The starting design was a 123-residue nanobody (VHH) that sat with all three CDR loops against its target, an HTH HARE-type domain-containing protein from a candidate division WOR-3 bacterium.

Target sequence, possibly one domain of the protein: MTFKDAVAKVLTTHDGPMHTCDIWAAIVRNGLYEGKGKTPYRTMTSQLITDIARRGERSRFVRVGFGLYGLRKRGHRAPARS

Starting binder sequence: QVQLVESGGGLVQAGGSLRLSCTASGRTDDIARMAWFRQAPGKERDRVSAIEVYAGDMWYHDSVKGRFTISRDNAKNTVYLQMNSLKPEDTAVYYCAATVTGNTEGAEGYKYWGQGTQVTVSS

Predicted structure:
């Protein structure tokens, strides 16, 4: 399971926005990540921020406050290109 | 274990400027957020500004917006608070604080604190 898939699963279960350190704690508690990197929290956070920056409105994720992230409201928006 | 050391406090006249520094050492990879708090005599400790270490987001209390700027030098594990246009009501002990990953109190549970540095603004 990728970091972003694990983040999405945690946010779905929580039903609301979470700080990245709380998301990471839930990932660890639920055994959703088994990688061997030295800085998994930093990697998770970087992938989340990069996804939002690169995908914009197409990202599953949205920043909703200071350090707070949630799932983007579900819609029927098709990919705008490609 | 994380240690936080502040510096840069002092006495300054109203309208002046100071820059506070907070250097983190120890297990700094666990730090998620660093913040500046202040406490004036007889008052509760209030958060003045904060920065998300990896995301880079910054937060300011309304009373300091436009006057204070938080920044971070990742290479030195150091957070700064540039304080401009200082007022007598900014007089307080300023504390550096950090929250870490795995903190049971969540993002608002600041586990590590510096000893504080006095800022005094005279009229």

Numbering is sequential along each chain, and residues are the binder's unless marked as the target's. All structures and binding outcomes were computed, and none was checked by experiment.

R33, A50, E52, D57 and W59 gathered around target F66, with D57 also forming a salt bridge to target R63. R33 and E52 hydrogen bonded to target H19, and A107 rested against it. Along a target helix, Y54 covered target Y41, R42 and T45, while A55 met target I49. Nearby, D29 touched target T39, A32 touched target Y41, and T101 lay against target W24 and Y41. Each trial altered the best design so far, called the template.

## Trial 1: positions 57, 103 and 104

D57->E, N103->I and T104->D were together predicted to diminish binding sharply. D57 had paired with target R63 and touched target F66, whereas the other two had no steady contacts. The variant could not be placed reliably. Glutamate's extra methylene may have misaligned the salt bridge, but that replacement was not tested alone.

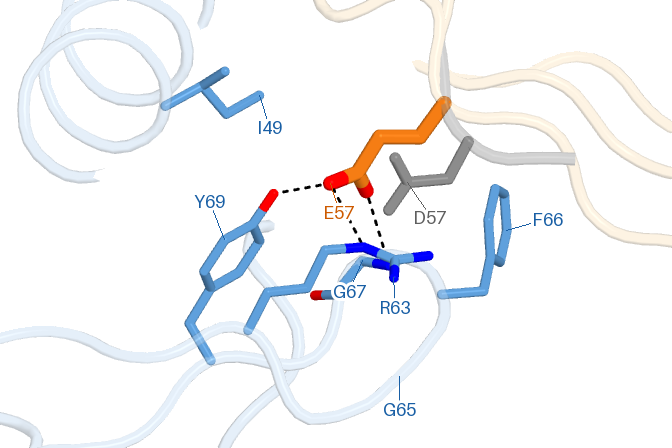
D57->E near target R63 and F66, with the old side chain gray, the new one orange and target residues blue. Each close-up shows one of several predicted models, with close polar atoms joined by dashes; the text follows the consensus of the predictions, so the two can differ.

## Trial 2: positions 33, 54 and 57

Combining R33->Y, Y54->I and D57->E was predicted to diminish binding greatly. The original residues had engaged target H19 and F66, the target Y41 helix, and target R63. With all three areas altered and no dependable pose emerging, no single replacement could be blamed.

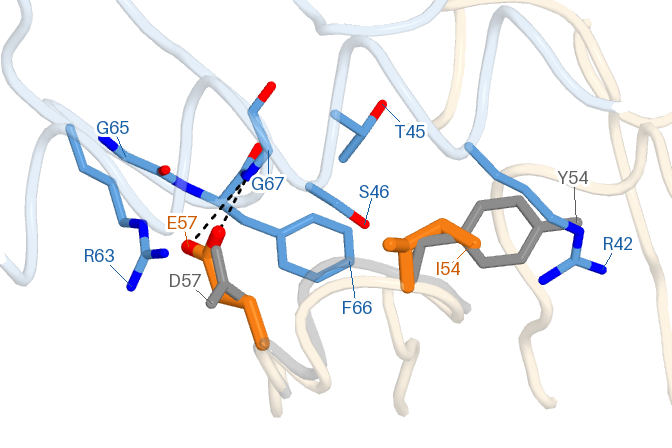
D57->E and Y54->I beside target R42, T45, R63 and F66.

## Trial 3: position 52

E52->Y alone greatly diminished predicted binding. The glutamate had hydrogen bonded to target H19 and fitted against target F66 and G67. The variant had no clear placement, perhaps because a rigid ring was too bulky for that space.

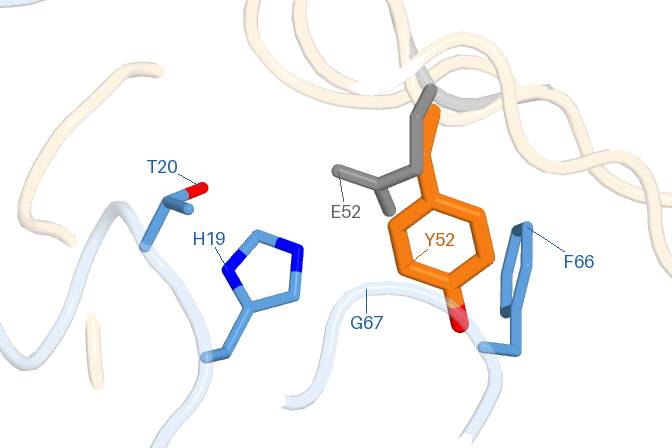
E52->Y, laid onto the earlier design's pose, near target H19, F66 and G67.

## Trial 4: positions 54, 59 and 107

Predicted binding was much diminished by Y54->F, W59->F and A107->H. Y54 had lain along the target Y41 helix, W59 against target F66, and A107 against target H19. Keeping both aromatic positions aromatic did not preserve a reliable pose. The lost hydroxyl, the smaller ring or the added bulk at 107 could each have contributed.

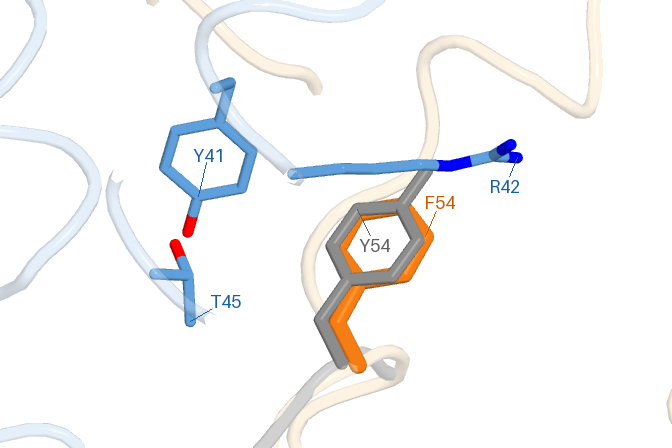
Y54->F beside target Y41, R42 and T45.

## Trial 5: position 50

A50->G was predicted to diminish binding severely. The alanine methyl had pressed against target F66, and without it the binder's placement became uncertain. Glycine may have left a gap beside the ring or loosened the binder's backbone.

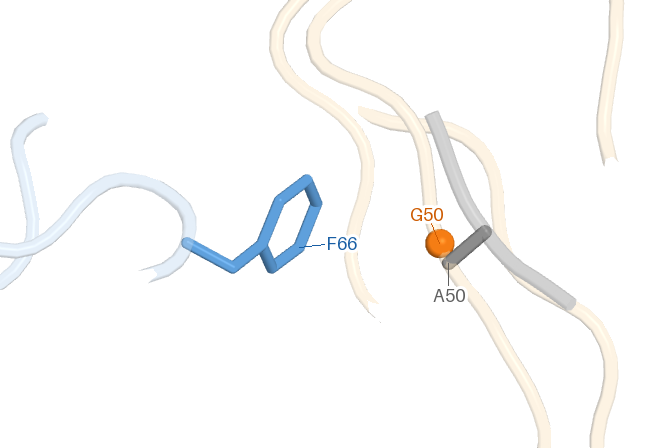
A50->G next to target F66.

## Trial 6: positions 50, 57 and 107

With A50->N, D57->N and A107->V, modelled binding was greatly diminished. The replacements put a polar amide where alanine had met target F66, removed the charge paired with target R63, and added bulk by target H19. Any of these might explain why no convincing pose remained.

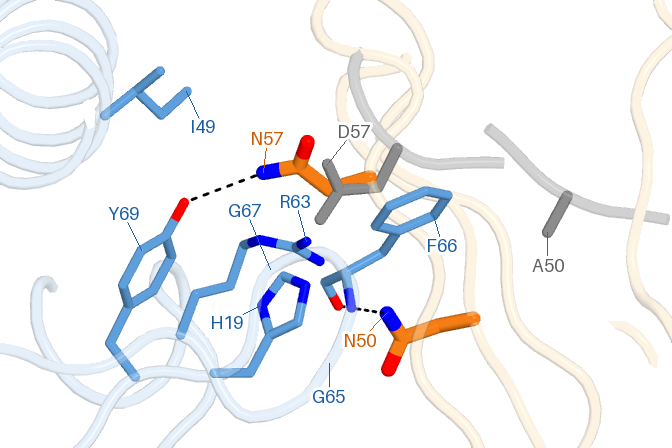
D57->N and A50->N near target I49, R63 and F66.

## Trial 7: position 107

On its own, A107->D was predicted to diminish binding steeply. Alanine had rested on target H19, but the variant gave no trustworthy contacts. Burying a carboxylate there may have been costly, especially with acidic target D22 nearby.

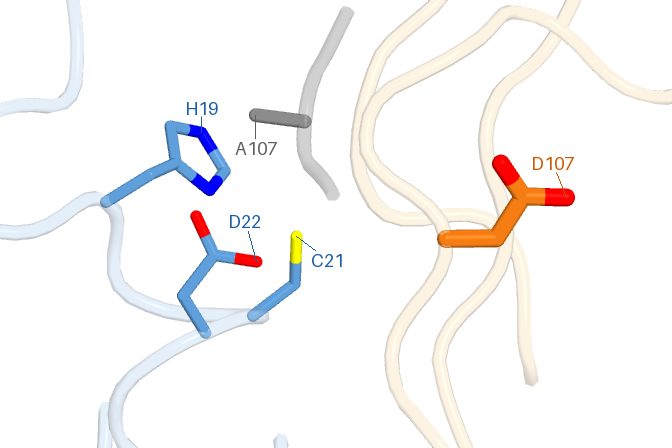
A107->D, laid onto the earlier design's pose, near target H19, C21 and D22.

## Trial 8: position 33

R33->S strongly diminished predicted binding. Arginine had lain against target F66 and hydrogen bonded to both that residue's backbone and target H19. Serine was probably too short to reach these partners, and the binder found no settled position.

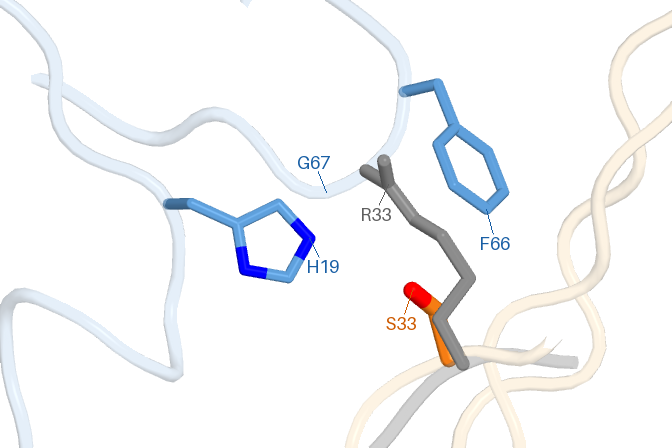
R33->S with target H19, F66 and G67.

## Trial 9: positions 33, 103 and 106

R33->Y, N103->R and G106->T were together predicted to boost binding, and all three entered the template. Y33 kept a hydrogen bond to target H19, added one to the backbone of target G67, and lay against both residues and target F66. Tyrosine plausibly suited this patch by offering, like arginine, a flat surface with a polar tip. Neither R103 nor T106 made steady contacts, although G106 had grazed target C21 and D22.

The pose shifted, taking E52 off target F66 and G67, and A107 off target H19. The gain could not be assigned to Y33 alone, which had also been part of the losing combination in trial 2.

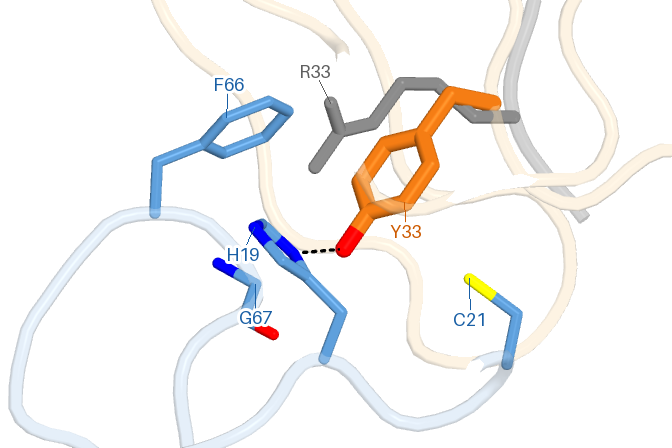
R33->Y among target H19, C21, F66 and G67.

## Trial 10: position 102

G102->H was predicted to diminish binding greatly. The glycine backbone had hydrogen bonded to target H19. Adding a ring may have blocked that close approach or reshaped the loop, since no reliable pose survived.

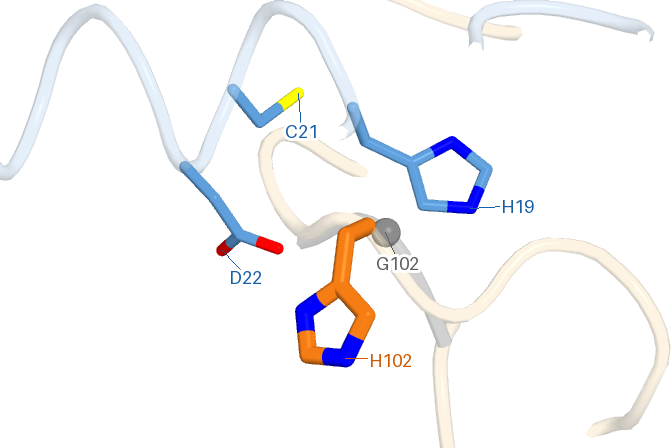
G102->H near target H19, C21 and D22.

## Trial 11: positions 54, 58 and 104

Expected binding diminished sharply with Y54->V, M58->T and T104->I. Y54 had covered target Y41, R42 and T45, while M58 only brushed target F66, and T104 target H19 and F66. Losing the broad ring was a plausible but unproven cause of the variant's uncertain placement.

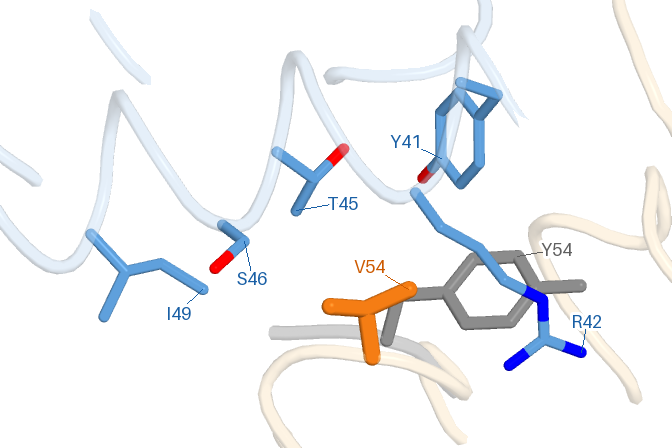
Y54->V alongside target Y41, R42 and T45.

## Trial 12: positions 33, 55 and 100

The set Y33->K, A55->V and V100->H was predicted to diminish binding severely. Lysine removed the ring that had met target H19, F66 and G67. The other replacements enlarged a residue touching target I49 and one skimming target C21. No dependable pose emerged, and their effects could not be separated.

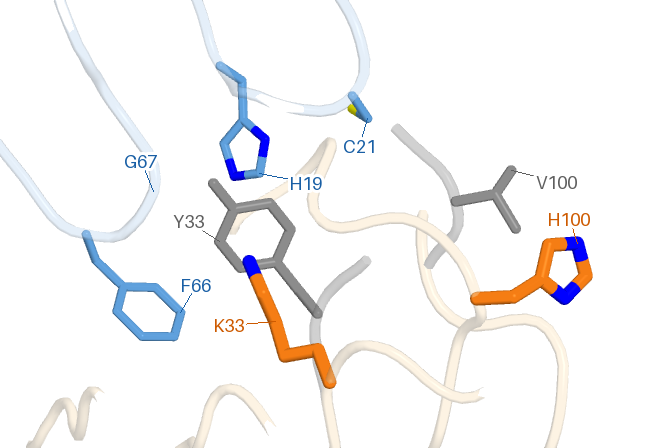
Y33->K and V100->H with target H19, C21, F66 and G67.

## Trial 13: position 52

E52->L diminished predicted binding, though less drastically than the earlier losses. In this template, E52 hydrogen bonded to target T20 and Y69. Leucine instead leaned on target T45 and I49, while Y33 gained contact with target Y41 and T104 with target H19. The added packing apparently did not repay the lost hydrogen bonds.

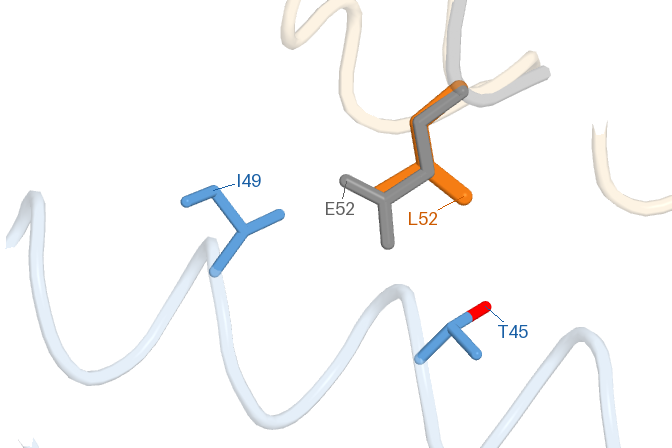
E52->L near target T45 and I49, with the old binder laid onto the new pose.

## Trial 14: position 101

T101->K was predicted to boost binding and was carried into the template. By this stage, threonine only grazed target C21 and D22. Lysine reached target W24 and Y41, whose aromatic rings can accommodate a long aliphatic chain and a positive charge. That fit probably helped, as may a new hydrogen bond from the M58 backbone to target R63.

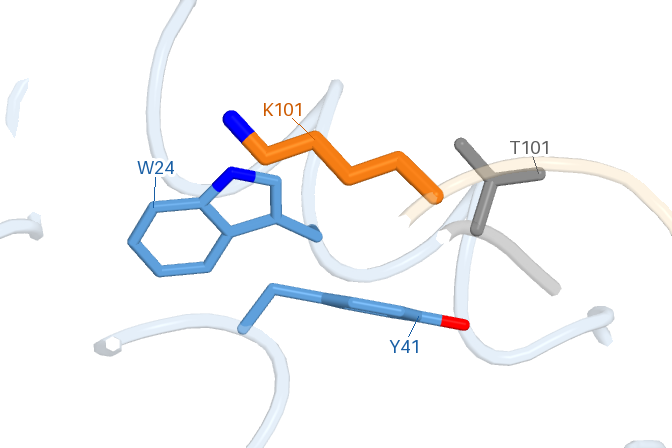
T101->K beside target W24 and Y41, with the old binder laid onto the new pose.

## Trial 15: position 33

Modelled binding was greatly diminished by Y33->W. In the updated template, Y33 hydrogen bonded to target T20 and sat against target T45 and F66. Tryptophan is wider and lacks the hydroxyl, either of which could explain the loss of a reliable pose.

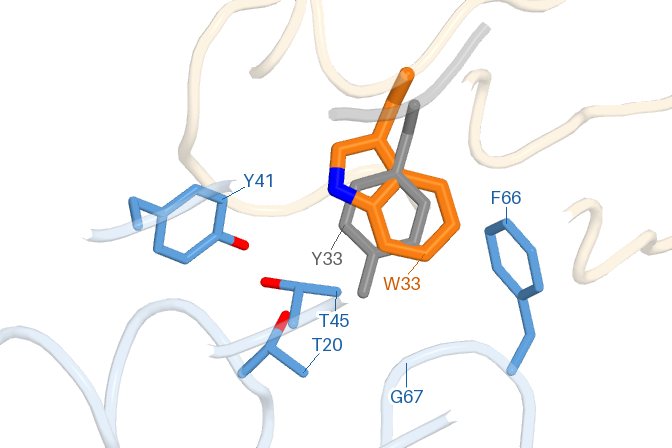
Y33->W among target T20, T45 and F66.

## Trial 16: position 103

R103->I was predicted to diminish binding sharply. Although it had no steady partner when introduced, R103 now lay against target C21 and formed a salt bridge with target D22. Short, uncharged isoleucine could not supply that pairing, a likely reason the variant had no clear placement.

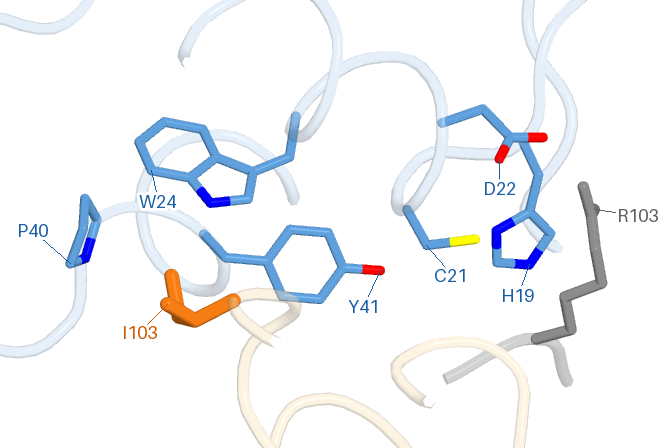
R103->I, laid onto the earlier design's pose, near target C21, D22 and W24.

## Trial 17: positions 30, 52 and 102

Together, D30->E, E52->R and G102->N greatly diminished predicted binding. E52 had by now settled against target T45 and I49. D30 had only skimmed target K38, T39 and R42, and G102 target H19 and C21. Charge reversal at 52 or lost flexibility at 102 may have mattered, but without a dependable pose the cause stayed open.

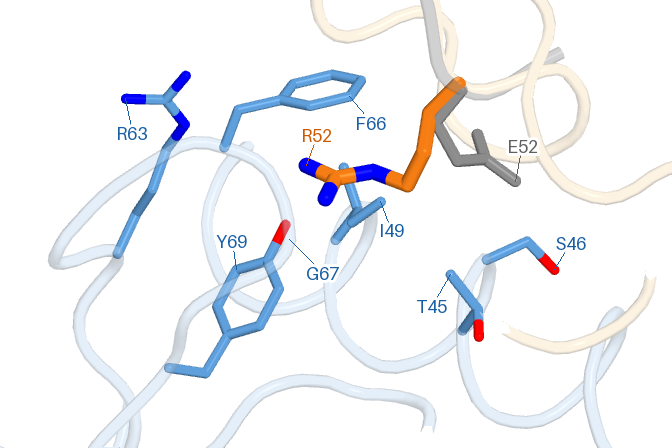
E52->R, laid onto the earlier design's pose, near target T45, I49, R63 and F66.

## The resulting design

The best design came from trial 14 and carried R33->Y, T101->K, N103->R and G106->T. Together these were predicted to boost binding greatly over the start, with a confidently modelled interface.

Final binder sequence: QVQLVESGGGLVQAGGSLRLSCTASGRTDDIAYMAWFRQAPGKERDRVSAIEVYAGDMWYHDSVKGRFTISRDNAKNTVYLQMNSLKPEDTAVYYCAATVKGRTETAEGYKYWGQGTQVTVSS

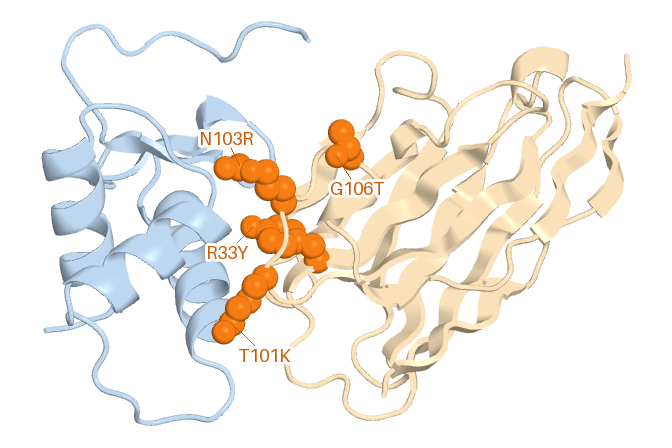
The final complex, with the target pale blue, the binder pale orange and side chains that differ from the start as orange spheres.

The predictions favored a binder that surrounded target F66 with Y33, a small A50, an aromatic W59 and T104, while Y33 and T104 hydrogen bonded to target T20 and H19, respectively. They also favored complementary charges, with D57 facing target R63 and R103 facing target D22, and a long lysine at 101 against target W24 and Y41. Along the target helix, E52 met target T45 and I49, Y54 packed and hydrogen bonded with target R42, and A55 touched target S46 and I49. Support for positions 54, 55, 57, 59 and 104 was less direct, because they changed only in combinations.

Single replacements gave the clearest warnings, each within its own template. The predictions argued against serine or tryptophan at 33, glycine at 50, tyrosine or leucine at 52, histidine in place of G102, isoleucine in place of R103, and aspartate at 107.